# Tuning a minibinder against a rhodanese-like protein

A loop phenylalanine stood out on the target, a rhodanese-like protein from Pleurocapsales: three side chains of the starting 63-residue minibinder gathered around it. All structures and outcomes here were computed from a structural model and, though plausible, remain untested.

Target sequence: MSEPKAEAKPILEAKETLSETVPTPPKLTSISSAQALKERLDWGEPALTIIDARDRGAYLEERIMGAMLMSDVNNLSENRDIYVYGKSNEEAAEAANNLRQAGFENVSQLQGGLAGWKAIDGFTEGRAA

Starting binder: HILTFREGIRAHRRAMRSPALKREFRDFMVANGFMGEGAEFRDLNAHYLVNVMRLFLRDRARR

This is the structural model for those sequences.
């Protein structure tokens, strides 16, 4: 059984080393900034999930890259780290509470929604043909 | 030698539209521990997939 080449493992090995030698980040707080989300994505957690609680029309027009529409969420593990955003902080808070009531253990409301994400030059997608 | 993240977004999008490259990428991910054999690309966050695509293409270019 051969080991993978070192060059083929750099993301997982670097992240595993960081996890073992640098303290694991604190548990998700109930509210997170766009910058906090960006930093967590740079950490490279494979199962980190972004949920868009807005309506389908808004979702299709433009969304945070990789976001799932809340109404389409299905078979998602309850222990995944989840960031949820809406059209307003109030909608995001309601959506976060609904996810927690459904059994999701690690839910954070993303403050400032899509607009806040774009203000820090976060990547978006939508209307892609 | 390695694409930027933005270039990686475009490369990943193209790869997912090519059945042969998509299969090669999935095989690379499984063989190197980036995903489990039973996982689907939709189970993994898009930023992670883009970063692994950047590594995949760097490794592929060295062959």
């Amino acid at each position: 059984m051969s080991e993978p080449k070192a060059e083929a493992k750099p993301i997982l090995e670097a992240k595993e080393t960081l996890s073992e030698t640098v303290p694991t980040p604190p548990k998700l707080t109930s509210i997170s900034s766009a910058q906090a989300l960006k930093e967590r994505l740079d950490w490279g957690e494979p199962a980190l999930t972004i949920i868009d609680a807005r309506d389908r029309g808004a979702y299709l027009e433009e969304r945070i890259m990789g976001a799932m529409l809340m109404s389409d969420v299905n078979n998602l593990s309850e222990n995944r780290d989840i960031y949820v955003y809406g059209k307003s902080n109030e909608e995001a808070a309601e959506a976060a509470n609904n996810l927690r009531q459904a059994g999701f253990e690690n839910v954070s409301q993303l403050q400032g929604g899509l607009a806040g994400w774009k203000a820090i030059d976060g990547f978006t997608e939508g209307r892609a043909a | 030698h390695i694409l930027t993240f933005r270039e990686g977004i475009r490369a990943h999008r193209r790869a997912m539209r090519s059945p042969a490259l998509k299969r090669e990428f999935r095989d690379f991910m499984v063989a190197n521990g980036f995903m489990g054999e039973g996982a689907e690309f939709r189970d993994l966050n898009a930023h992670y997939l883009v970063n692994v695509m950047r590594l995949f293409l760097r490794d592929r270019a060295r062959r």

The binder's first helix met that phenylalanine, F123, along with target M65. A binder loop ran beside target P46, and the third helix reached target I11, L41, P46 and M65. Each design was made from and compared with the current lead, initially this starting binder.

## N45Y

Binder loop residue N45 hydrogen-bonded to the backbone of target E45 and P46. With tyrosine there, the design was far inferior by the score. No reliable placement emerged, probably because the bulky ring could not reproduce asparagine's short-range polar contacts.

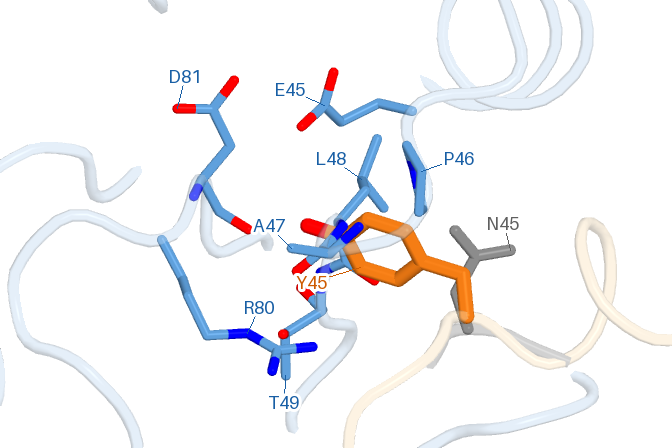
N45Y laid onto the earlier pose near target E45 and P46, with the old side chain gray, the new one orange and target residues blue. Only one of the repeated predictions is pictured each time, with dashes for its possible hydrogen bonds; some don't hold up in repeat predictions, and the text doesn't count them.

## G33E, N45F and R58N

Of these binder residues, only N45 had steady contacts, its bonds to the target backbone. The modelled interface deteriorated sharply, leaving the binder's position uncertain. Losing the amide again was a plausible cause, though not an isolated one.

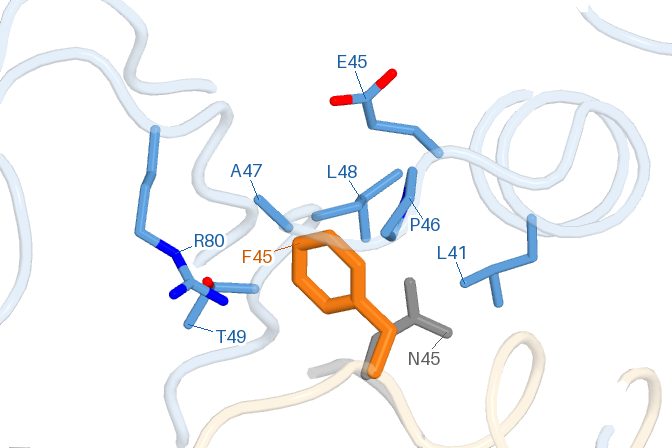
N45F laid onto the earlier pose near target E45, P46 and L48.

## R62K

R62, near the binder's C-terminus, had no regular target partner. Lysine left the score essentially unchanged. Although a shift brought binder N51 against target L18, K62 also stayed clear, which likely explained the indifference.

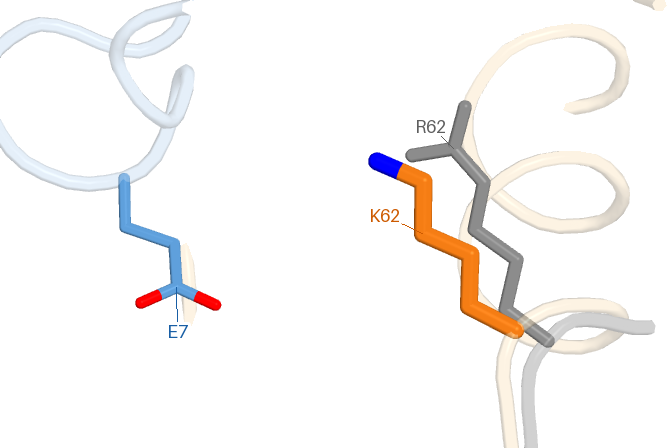
R62K with target E7.

## N51K

N51, in the binder's third helix, only grazed target I11. The modelled interface improved, and this design became the current lead. K51 hydrogen-bonded to the backbone of target D42 and lay against G44, suggesting that lysine's reach helped. As the binder shifted, its N45 side chain settled against target P46 and traded bonds to the E45 and P46 backbone for one to the L48 backbone.

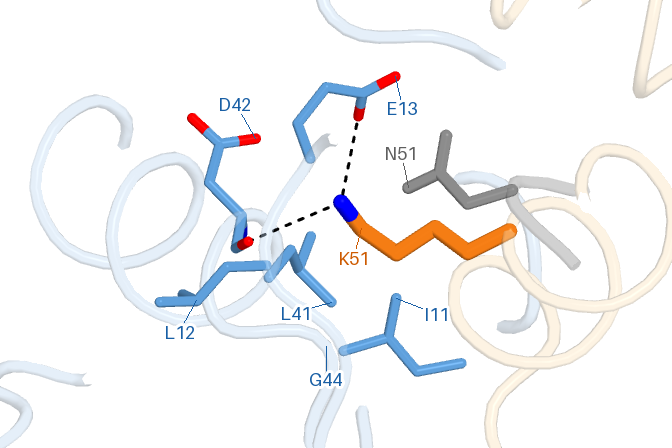
N51K with target I11, D42 and G44.

## N32Q

N32, in the binder's second helix, used its backbone to hydrogen-bond with target K9. The design scored about level with the current lead and was not kept. Q32 merely brushed K9, so that bond apparently mattered little.

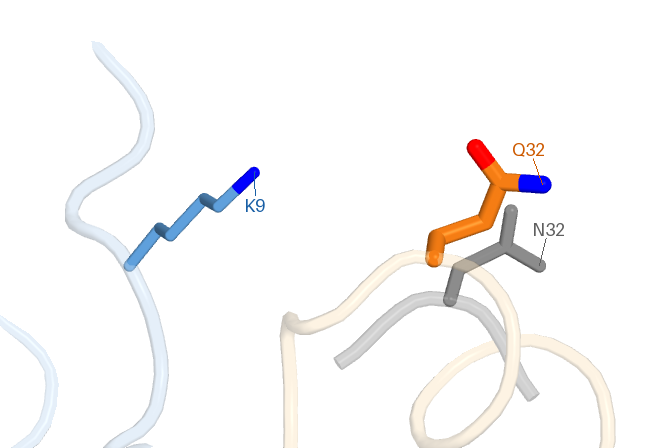
N32Q beside target K9.

## H47Q

H47, in the binder's third helix, rested against target L41 and M65. Glutamine proved far inferior by the score. It kept both contacts and bonded to the M65 backbone, while binder F34 gained target A14 and binder N45 lost its packing against target P46. These contacts did not explain so large a loss; perhaps the flat ring mattered.

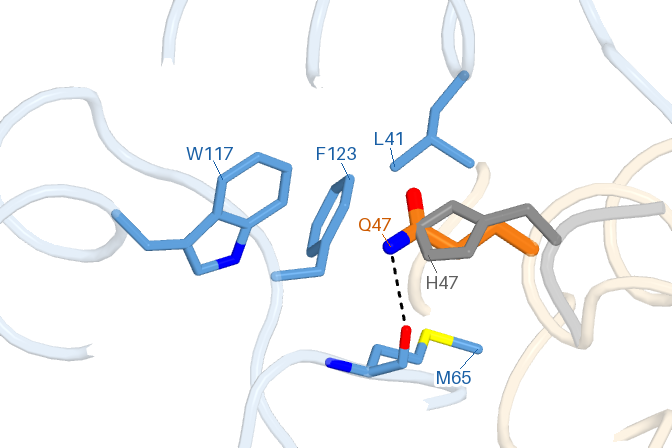
H47Q among target L41, M65, W117 and F123.

## F5M

F5, in the binder's first helix, contacted target M65 and F123. Methionine was superior by the score and joined K51 in the current lead. M5 touched only F123 in a shifted pose. Its flexibility may have eased the fit, though the contacts alone did not show why.

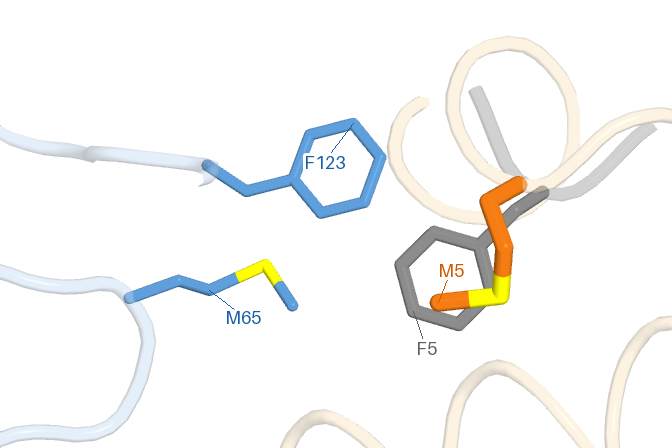
F5M with target M65 and F123.

## I9A, H47Y and D59E

Binder I9 lay against target M65 and F123, H47 met target L41 and M65, and D59 had no steady partner. The modelled interface deteriorated greatly. Y47 added target F123 and a hydrogen bond to D42, and E59 reached target I11, but A9 scarcely met M65. Binder R6 and K51 also lost their packing against target F123 and D42, respectively. Those losses may have outweighed the gains; tyrosine was never tested alone.

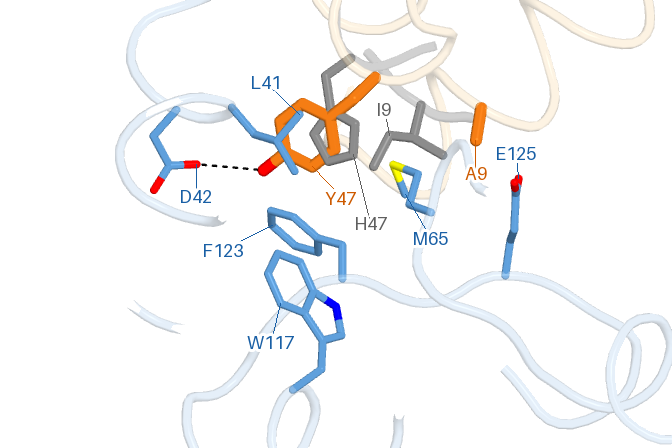
H47Y and I9A with target L41, D42, M65 and F123.

## A39V

Binder loop residue A39 made no lasting target contact. The score hardly moved, and the current lead stayed. Valine found no partner either, presumably leaving its extra bulk nothing to cover.

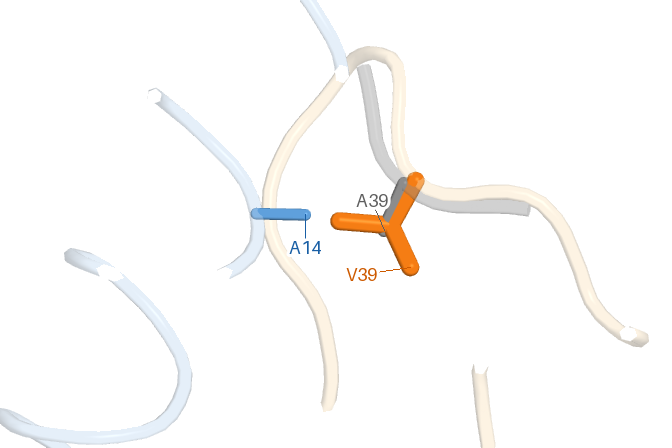
A39V near target A14, with the old binder laid onto the new pose.

## F34L

In the current lead, binder loop residue F34 leaned on target P10. The leucine design was inferior by the score. The pose shifted and L34 held no steady contact, suggesting that the larger aromatic ring was needed to reach this target loop.

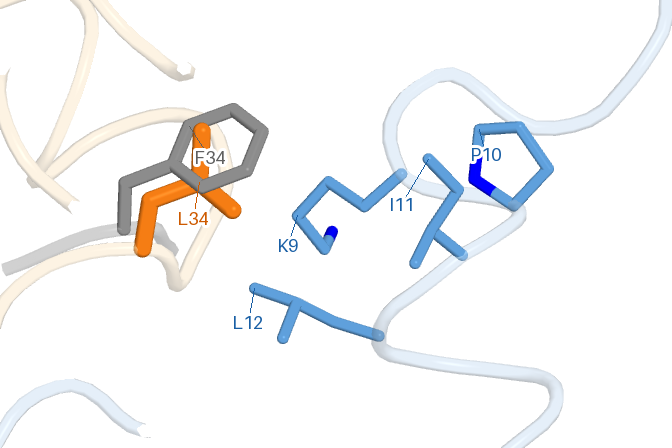
F34L with target K9, P10, I11 and L12.

## R13E, G38D and H47P

Binder R13 skimmed target T124 and E125, G38 had no steady partner, and H47 met target L41 and M65. By the score, this combination was far inferior, and it could not be placed reliably. Proline may have distorted the third helix, or E13 may have repelled target E125.

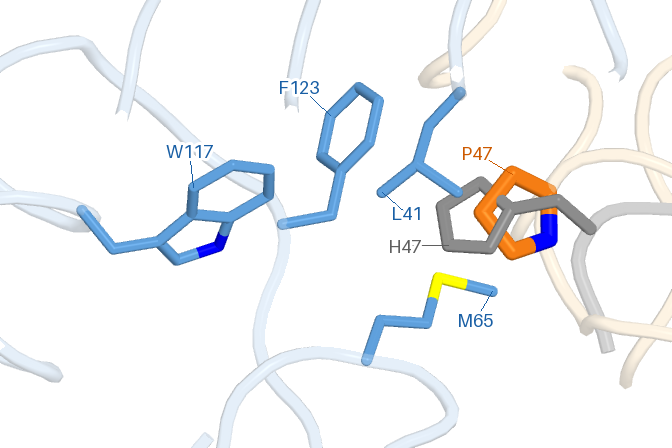
H47P with target L41, M65, W117 and F123.

## F34V, R54W and R58T

Binder F34 contacted target P10, R54 lay against target L18, and R58 grazed target T17. The modelled interface deteriorated severely, with no dependable pose. Shortening F34 could have contributed, as with leucine, but the helix substitutions could also have been responsible.

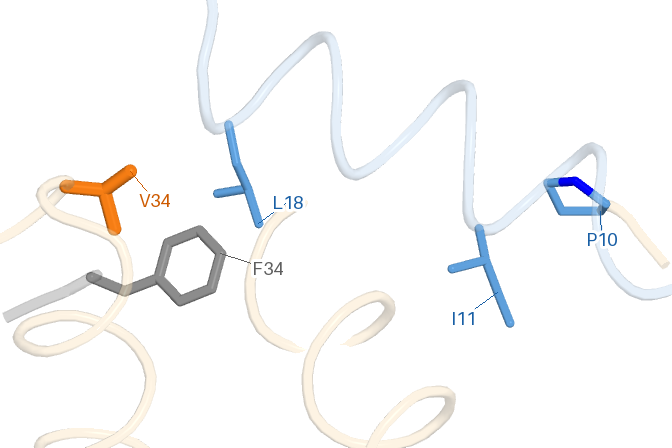
F34V with target P10, I11 and L18.

## A46K, H47F and L55R

In the binder's third helix, A46 brushed target M65 and G66, H47 met target L41 and M65, and L55 rested on target A14. The design was superior by the score, so all three substitutions entered the current lead.

K46 lay along M65 and G66 and formed a salt bridge with target E125. F47 nestled among target L41, M65, W117 and F123. R55 only skimmed target I11 and K15, while the shifted pose brought binder F34 onto I11. Fuller hydrophobic packing and the new charge pair probably helped, though their shares could not be separated.

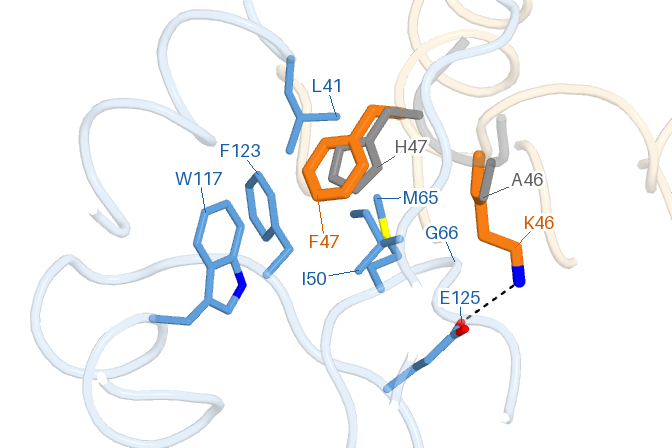
H47F and A46K with target L41, M65, W117, F123 and E125.

## I9Y, G38H and K46W

Binder I9 contacted target M65 and F123, G38 lacked a partner, and K46 engaged target M65, G66 and E125. A large deterioration of the modelled interface followed, with no trustworthy placement. Tryptophan could not keep the salt bridge, and two big rings may have crowded M65.

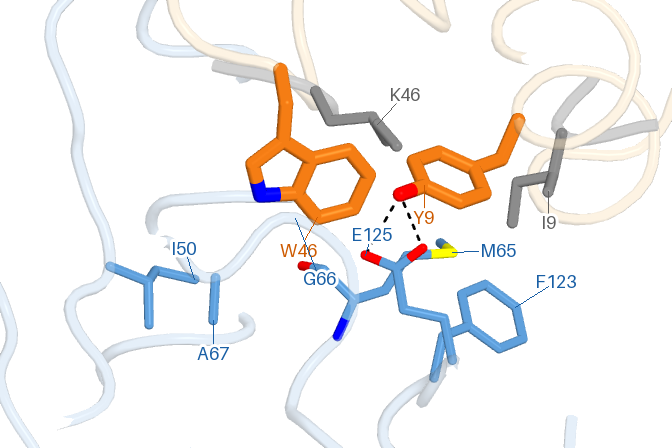
K46W and I9Y with target M65, G66, F123 and E125.

## F47L

Binder F47 sat among target L41, M65, W117 and F123. Leucine made the design far inferior by the score. It retained only L41 and F123, suggesting that hydrophobicity was insufficient and that a broad ring was needed to span this pocket.

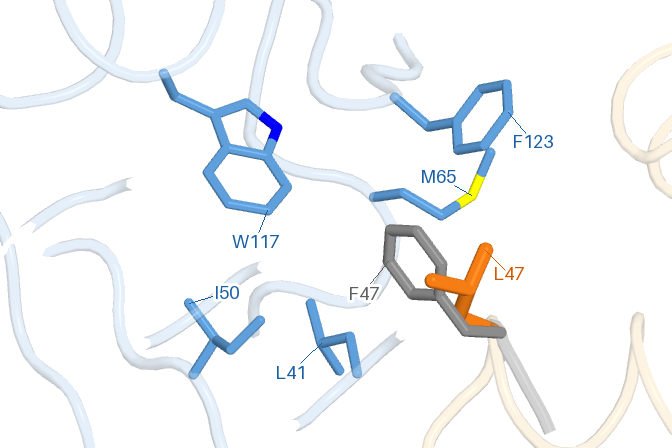
F47L among target L41, M65, W117 and F123.

## M5E, R6F and K46V

Binder M5 and R6 both leaned on target F123, while K46 met target M65, G66 and E125. The modelled interface deteriorated markedly, and the pose became uncertain. Placing a carboxylate beside F123 and removing the salt bridge were both plausible causes.

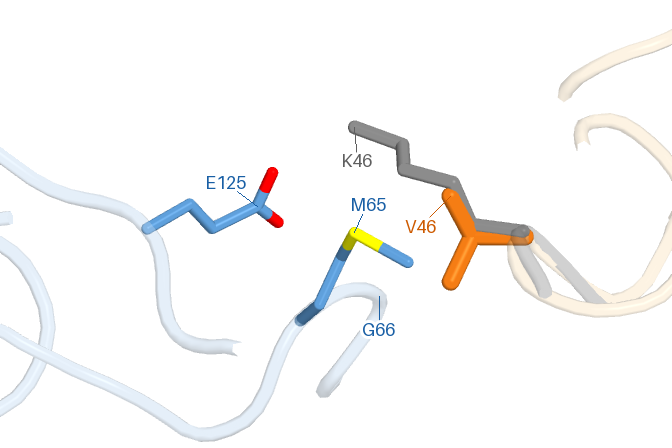
K46V laid onto the earlier pose near target M65, G66 and E125.

## D43N, L44V and Y48N

The backbone of binder D43 bonded to target R80, L44 touched target P46, and Y48 covered target I11, G44, E45 and P46. The result was far inferior by the score. No convincing arrangement appeared, perhaps because smaller side chains left P46 poorly covered.

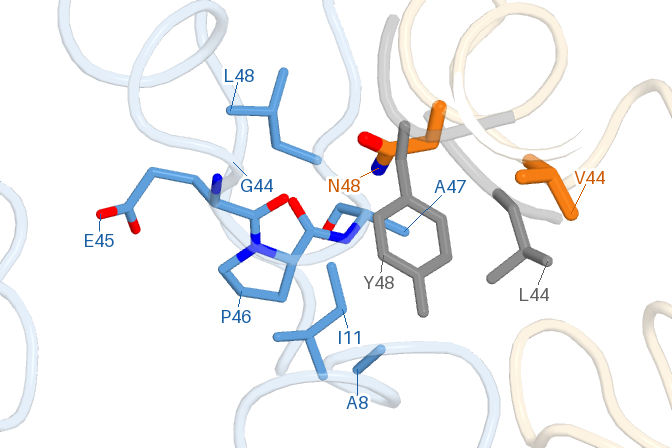
Y48N and L44V with target I11, G44, E45 and P46.

## Y48N

This design changed only binder Y48, which bridged target I11 and the G44–P46 loop. The modelled interface deteriorated drastically, again without a reliable pose. This substitution was thus enough by itself for such a loss, probably because asparagine was too small and polar to join the two surfaces.

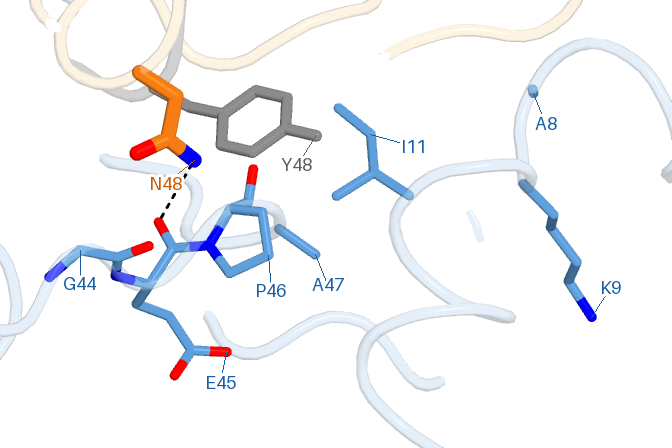
Y48N with target I11 and the G44–A47 stretch.

## The final design

The best design carried F5M, A46K, H47F, N51K and L55R. It was far superior to the start by the score, and its interface was predicted with confidence.

Final binder: HILTMREGIRAHRRAMRSPALKREFRDFMVANGFMGEGAEFRDLNKFYLVKVMRRFLRDRARR

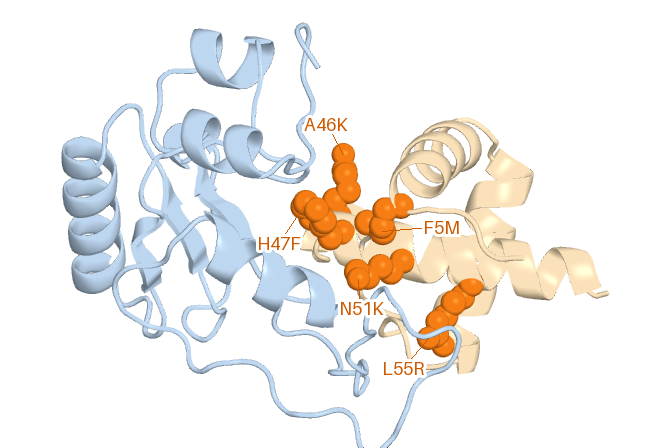
The final complex, with the target pale blue, the binder pale orange and side chains that differ from the start as orange spheres.

## What this target wants from a binder

The predictions favored an interface centered on binder positions 45–48: a small amide at 45 to bond with the target backbone, a long positive side chain at 46 to reach target E125, phenylalanine at 47 to span target L41, M65, W117 and F123, and tyrosine at 48 to bridge target I11 and P46. The case for position 46 rested only on combined substitutions.

Around this core, they favored lysine at binder position 51 near target D42, methionine at 5 against target F123, and phenylalanine at 34 beside target P10 and I11. Isoleucine at 9 covered target M65 and F123, but was never varied alone.

They disfavored aromatic rings at binder position 45, glutamine or leucine at 47, asparagine at 48, and smaller aliphatic side chains at 34. Conservative substitutions at the non-contacting positions 39 and 62 offered no predicted gain.